Designing a Nanobody Against a Bacterial DUF1330 Protein

A leucine on one helix, with a phenylalanine beside it, marked the center of the site on the target, a bacterial DUF1330 domain-containing protein. The starting nanobody covered this hydrophobic pair with residues from both its framework and its CDR loops. All structures here were modeled, so every effect on binding is a prediction and not a measurement.

Target sequence: MTARGYVIAHLRNVKFGPDVQRYMEQIEATFELFGGTWLIHGAASEIVEGDWPGDIVIIEFPTLSAARDWYSSPAYQAILSLRTGHMDSRVALVPGVPAGYRSAHTIAKLLAT

Starting nanobody: QVQLQESGGGLVQPGGSLRLSCIASGRTSSLSAVGWFRQVPGKERTFVSGIGLDSGSTYYVNSVKGRFTISRDRAKNTVYLQMNSLKPEDTAVYYCAAQDADYASSYWGQGTQVTVSS

Structure prediction before any mutation:
């Protein structure tokens, strides 16, 4: 089966206010037709290694192309500044592993380079 | 305003096929995506499949990949869900939904029943 896609956001210095609240109220409607669902939404992190200031958000999509199409969609782009104007954020789109993935696959690839 | 009307539901035996249609009417030029959702009584509505109208990309929940195919006919403002190899767990009310480029304007159909039973 096709690997899933993930939108991973790292949010720092969040200034909660009317714009951020509106973003939070509207974002679900922007991703649901692309099959998006919350996986992580800013739960407090237990830091075990290194420095990790801020919050993590993860939205899971059926594929990476669904995540990509959502992010570039007119509906999401219309609310984007409600978030970006009020925090320091980094957002990445990351493919998941396919069904049946084992680390032996990656080890073999690394050893071949 | 956009109106969505689903059709094509019915009763079918396991292993059978159905094709659902979603016809959009009204001010459809601003639509950016169309999707199919399904709902079993007592449970939340869940995503089944979607198509991005600009990109043409298609998306499926894993449980239907390889069995369901979403497609569109731009001339008829219609999106189809071809459902093959149907299973009893596919039994649900199927809803068509459309996303307007204006975030505040999401549209939903009334639903069409699909029942897979011997």

Residues are numbered sequentially along each chain, not by an antibody scheme. Every swap was made in the nanobody, and each mutant was compared with the parent sequence, the best design up to that point.

1. S55->D replaced a CDR2 serine that hydrogen-bonded to target D69. Predicted binding was greatly reduced, and no reliable pose emerged. The swap probably set two carboxylates against each other, turning an attraction into a repulsion.

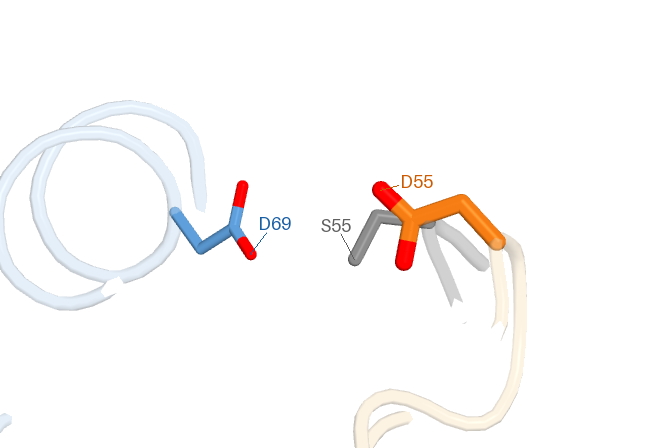
S55->D overlaid on the parent pose near target D69, with the old side chain gray, the new one orange and target residues blue. These views use one predicted model apiece and draw its polar contacts as dashes; a bond that most other predictions lack is treated as absent in the text.

2. Y59->G removed a CDR2 tyrosine that lay against target F34, A66 and D69 and hydrogen-bonded to D69. The predicted effect was strongly negative, and the nanobody could not be placed with confidence. Glycine presumably left both the ring's packing and the hydroxyl's bond unreplaced.

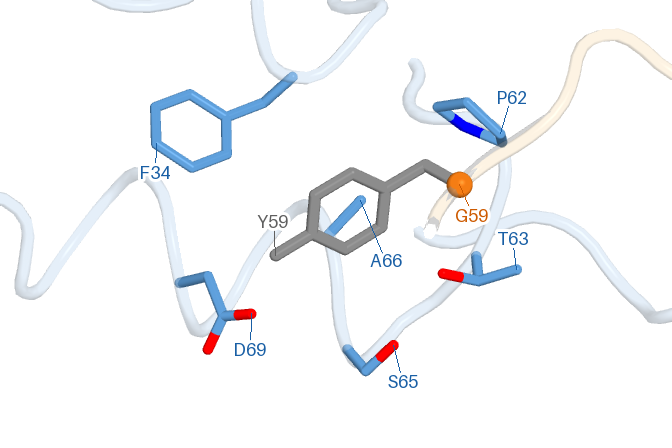
Y59->G overlaid on the parent pose, with target F34, P62, A66 and D69.

3. S32->L changed a CDR1 serine that had no consistent contact with the target. Predicted binding was sharply reduced, and the pose became uncertain. The contacts did not explain this loss.

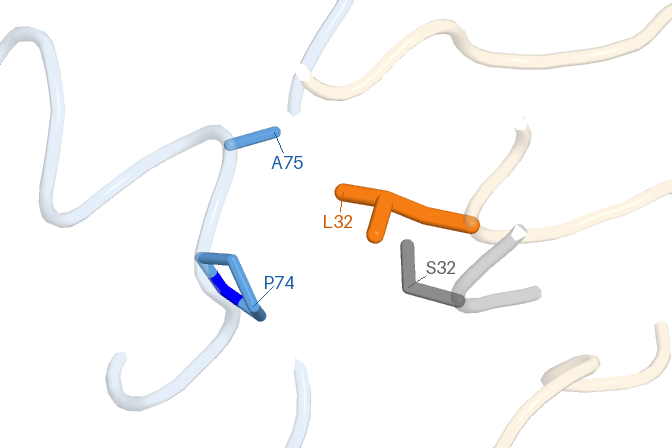
S32->L beside target P74 and A75.

4. A97->F enlarged a CDR3 alanine that rested on target L33. This mutant had greatly reduced predicted binding and no dependable pose. A phenyl ring was probably too large for a space that suited a methyl group.

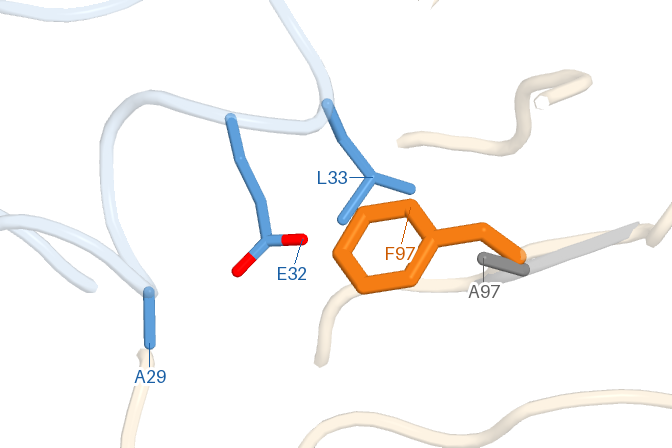
A97->F overlaid on the parent pose, with target A29, E32 and L33.

5. G35->W put tryptophan in place of a CDR1 glycine that only grazed target L33. The predicted effect was large and negative, with no convincing complex. The indole likely took up room that the target helix needed.

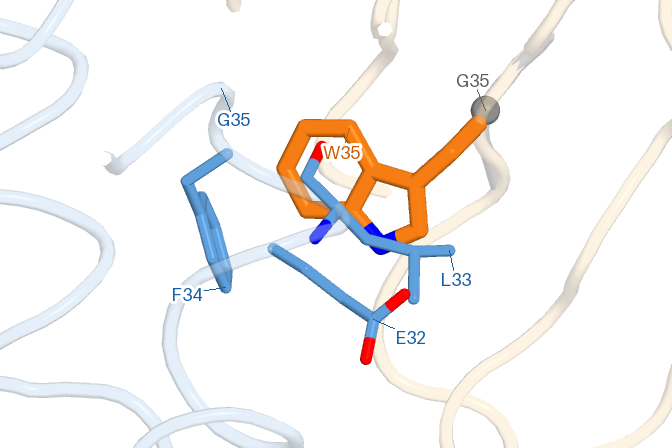
Nanobody G35->W overlaid on the parent pose, with target E32, L33, F34 and G35.

6. G35->R gave the same glycine, just within reach of target L33, a long charged side chain. Predicted binding was again greatly reduced and the pose unresolved. Since arginine and tryptophan differ so much chemically, their shared bulk was the likely cause.

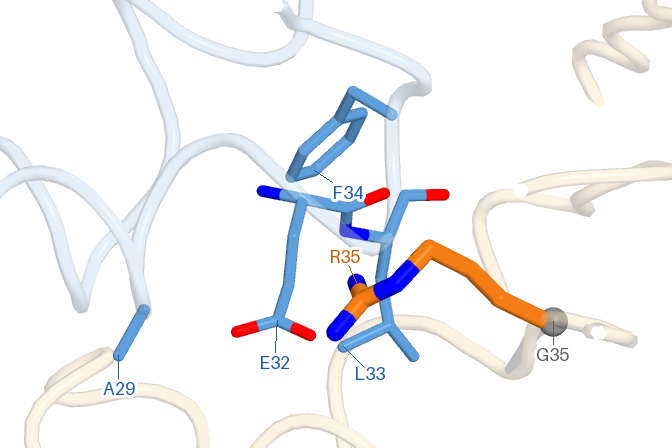
Nanobody G35->R overlaid on the parent pose, with target A29, E32, L33 and F34.

7. A33->V added two methyl groups to a CDR1 alanine that touched target F34. Predicted binding was improved, and this mutant became the parent sequence. Valine met target L33 as well as F34, probably covering the hydrophobic pair more completely.

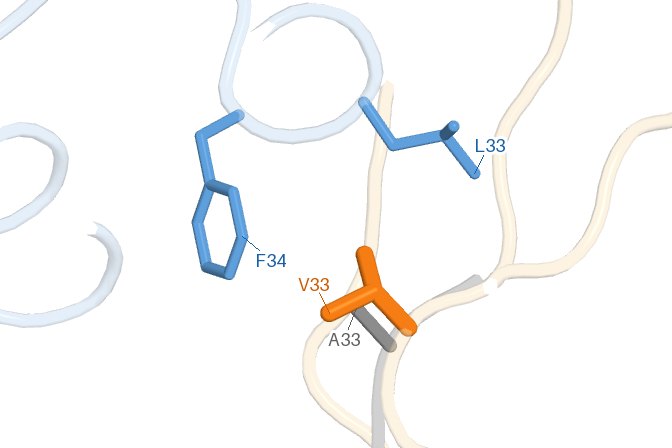
Nanobody A33->V with target L33 and F34.

8. Y59->V replaced the CDR2 tyrosine, which in the new parent sequence contacted target F34 and A66 and hydrogen-bonded to D69. The predicted effect was strongly negative, leaving no trustworthy pose. Valine lacks a hydroxyl and was probably too short to span the surface under the ring.

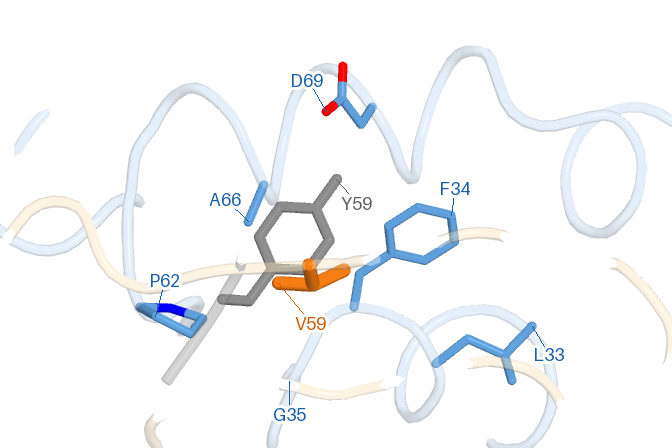
Y59->V with target L33, F34, G35, P62, A66 and D69.

9. Y59->L put a longer aliphatic side chain where tyrosine met target F34, A66 and D69. Predicted binding was greatly reduced, and the placement was uncertain. Together with glycine and valine, leucine suggested that this position needed the aromatic ring, its hydroxyl or both.

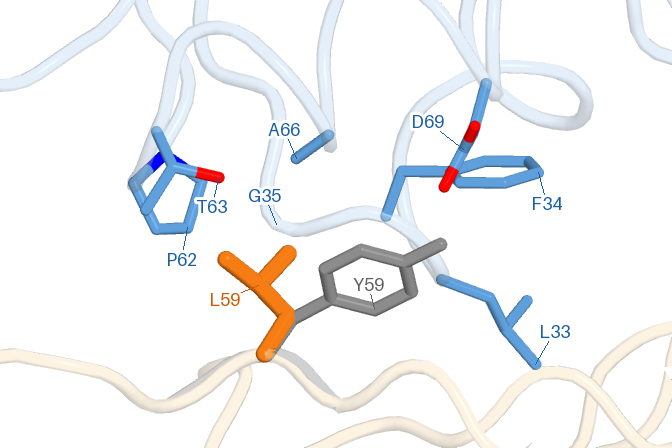
Y59->L overlaid on the parent pose, with target F34, P62, A66, D69 and their neighbors.

10. Y103->F took the hydroxyl from a CDR3 tyrosine that brushed target A75. Predicted binding was essentially unchanged, and the swap was not kept. Phenylalanine made the same faint contact, so the hydroxyl apparently contributed little.

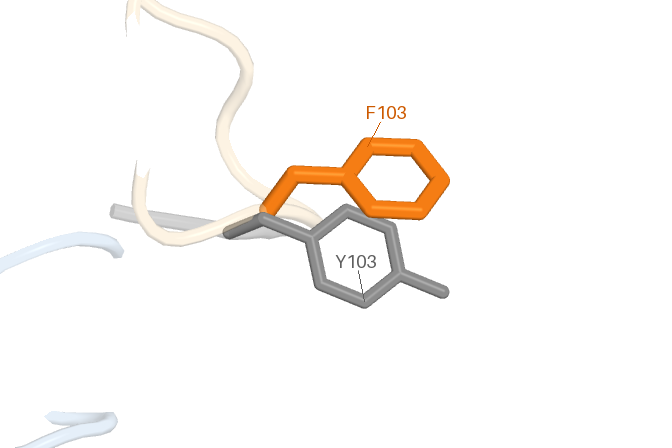
Y103->F, with no target residue close enough to be drawn.

11. S32->D placed a negative charge at the CDR1 serine that lacked a regular target partner. The predicted effect was positive, and the swap joined A33->V in the parent sequence. Aspartate lightly touched target S73 and P74. A polar group may have suited this edge of the site, but such faint contacts did not establish a cause.

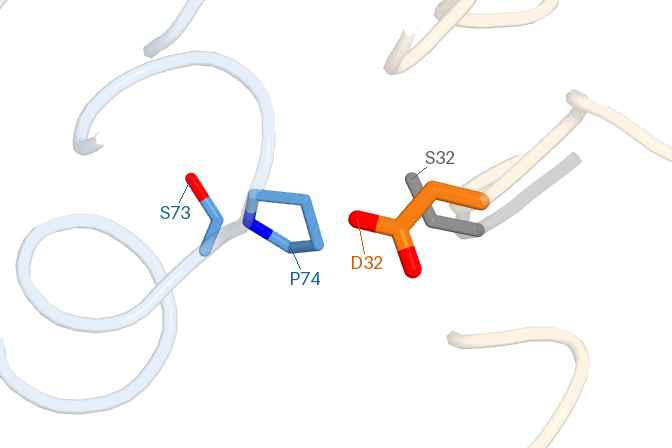
S32->D beside target S73 and P74.

12. S106->E lengthened a CDR3 serine in marginal contact with target A29 and E32. Predicted binding was reduced. Glutamate settled against A29 but brought its charge close to E32, and the repulsion probably outweighed the added packing.

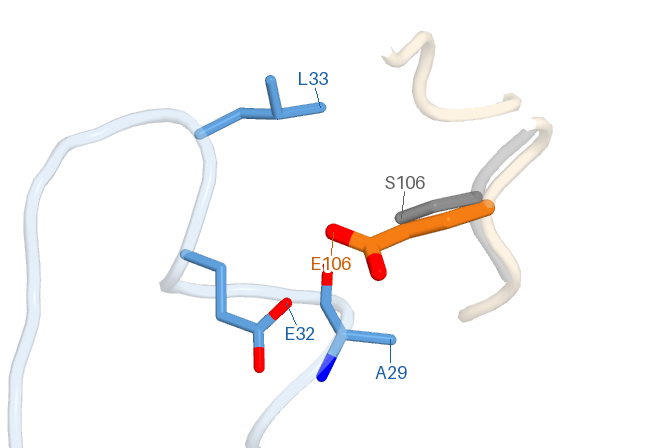
S106->E with target A29, E32 and L33.

13. V33->L altered the CDR1 valine that covered target L33 and F34. Predicted binding was sharply reduced. Leucine still reached both residues, but nanobody A101 lost its contact with target P74. Leucine branches farther from the backbone than valine, and that shape may have nudged the nanobody out of position.

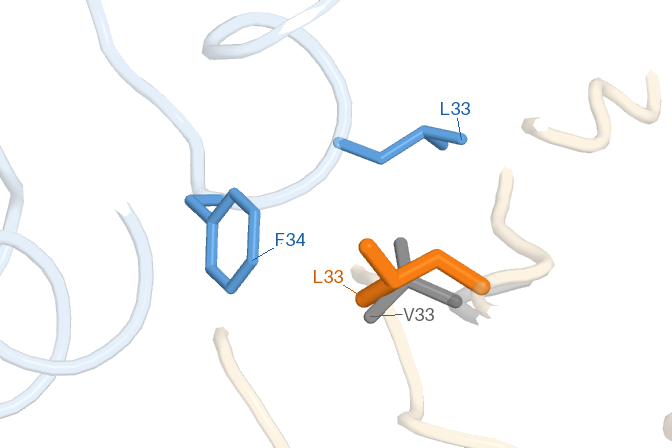
Nanobody V33->L with target L33 and F34.

14. G35->S added a small polar side chain to the CDR1 glycine that skimmed target L33. The predicted effect was about neutral, so glycine stayed. Serine pressed against L33 and hydrogen-bonded to its backbone. Elsewhere, nanobody F47 and Y59 gained contact with target P62, and nanobody S55 gained a hydrogen bond to target D69. However, nanobody F47 and A104 parted from target L33 and Q26, respectively. A small residue seemed to fit, with gains and losses roughly canceling.

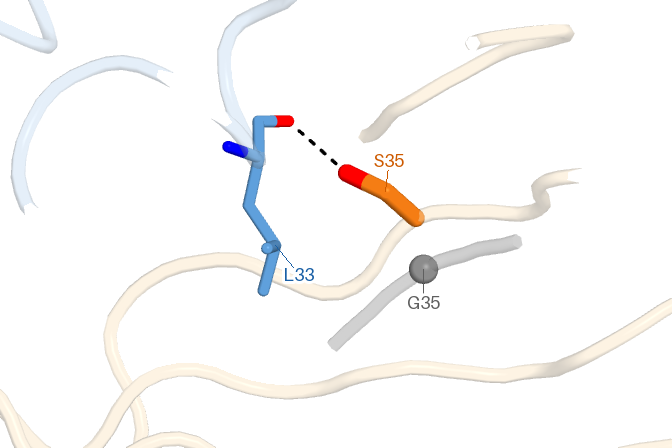
Nanobody G35->S beside target L33.

15. D32->Y exchanged the CDR1 aspartate, in light contact with target S73 and P74, for an aromatic residue. Predicted binding was about unchanged, and aspartate was retained. Tyrosine lay against target F34, S73 and P74, and nanobody S55 gained a hydrogen bond to target D69. These additions may have been offset in CDR3, where Q99 and A104 lost their packing against target A75 and Q26, respectively.

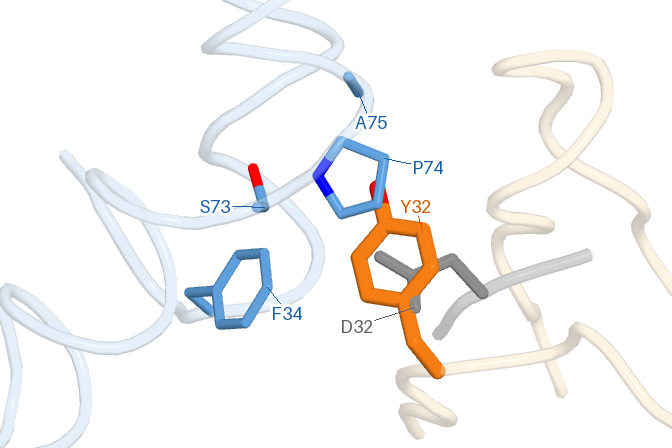
D32->Y with target F34, S73, P74 and A75.

16. S106->N introduced a neutral amide at the CDR3 serine that scarcely reached target A29 and E32. Predicted binding was improved, and the swap entered the parent sequence. Asparagine nestled against A29 and hydrogen-bonded both to its backbone and to E32. The amide probably supplied reach and hydrogen-bond donors without the repulsion that glutamate had brought.

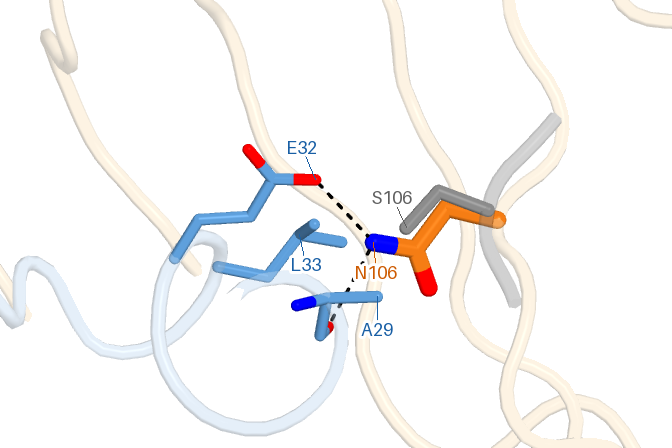
S106->N with target A29, E32 and L33.

17. Y103->T removed the ring from the CDR3 position that grazed target A75. Predicted binding was effectively unchanged, and tyrosine remained. Threonine made no lasting target contact, suggesting that the ring, like its hydroxyl, mattered little to the interface.

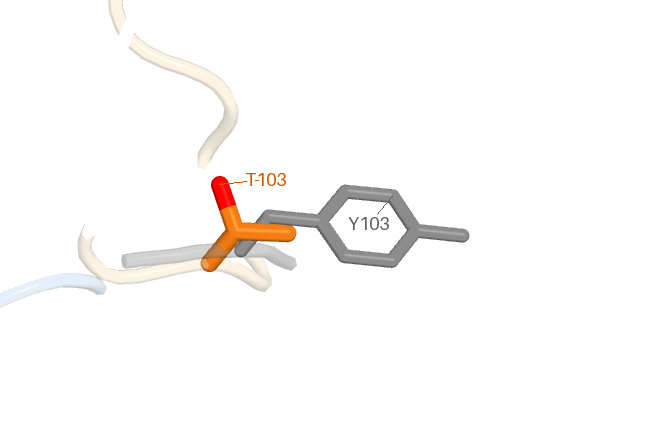
Y103->T, with no target residue near enough to be drawn.

18. V33->M put an unbranched chain in place of the CDR1 valine resting on target L33 and F34. The predicted effect was roughly neutral, and valine was kept. Methionine preserved both contacts. Its flexibility may have let it adapt where the similarly sized leucine could not.

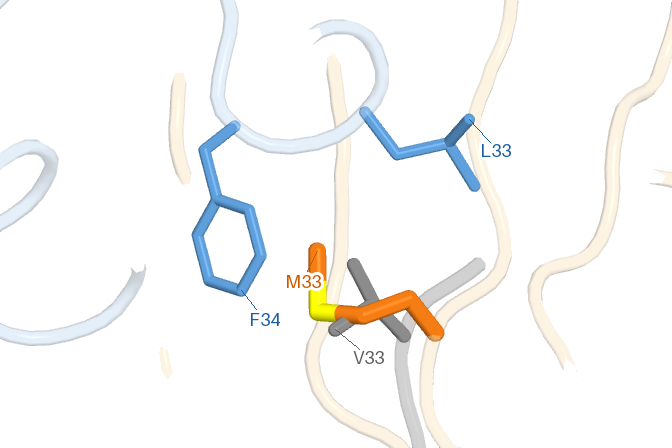
Nanobody V33->M with target L33 and F34.

19. N106->K brought a positive charge to the CDR3 position where asparagine touched target A29 and hydrogen-bonded to its backbone and to E32. Predicted binding was greatly reduced. Lysine formed a salt bridge with target E32 and leaned on L33, but nanobody A97 lost its contact with that leucine. Nanobody Q99 also lost its hydrogen bonds to the backbone of target A29 and T30. The long side chain apparently gained its ion pair by unseating its neighbors.

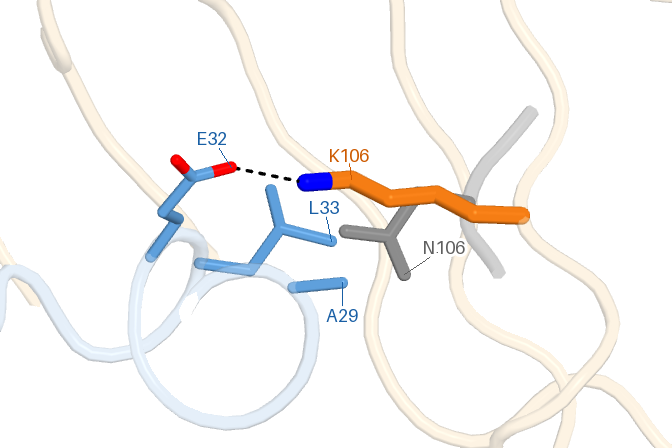
N106->K with target A29, E32 and L33.

The best design was mutant 16, which carried S32->D + A33->V + S106->N. Its predicted binding was greatly improved over the start, and its interface was modeled with confidence.

Final nanobody: QVQLQESGGGLVQPGGSLRLSCIASGRTSSLDVVGWFRQVPGKERTFVSGIGLDSGSTYYVNSVKGRFTISRDRAKNTVYLQMNSLKPEDTAVYYCAAQDADYASNYWGQGTQVTVSS

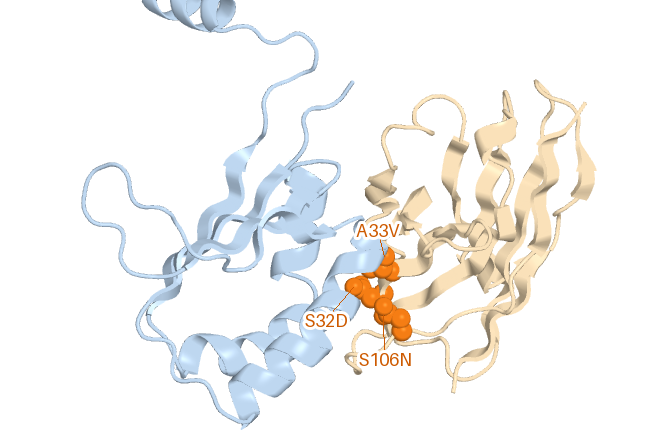
The whole final complex, with the target pale blue, the nanobody pale orange and the side chains from S32->D + A33->V + S106->N as orange spheres.

The predictions favored a binder that fitted closely around target L33 and F34 and hydrogen-bonded to the residues bordering them. Nanobody V33, F37, F47 and A97 formed the hydrophobic center, and Y59 linked target F34 and A66 to a hydrogen bond with D69. Nanobody Q99 and N106 bonded to the backbone of the target helix, while A101, A104 and W108 touched target P74, Q26 and E32, respectively. Several of these nanobody residues were never swapped, so their roles rested on modeled contacts alone.

Among the nanobody positions tested, the predictions favored tyrosine at 59, valine or methionine at 33, glycine or serine at 35, alanine at 97 and a neutral amide at 106. Position 32 did best with aspartate or tyrosine, and 103 was tolerant. They disfavored bulk at 35 and 97, leucine at 32 or 33, and acidic side chains facing target D69 or E32. They also disfavored lysine at 106, whose salt bridge came with the loss of neighboring packing and backbone hydrogen bonds.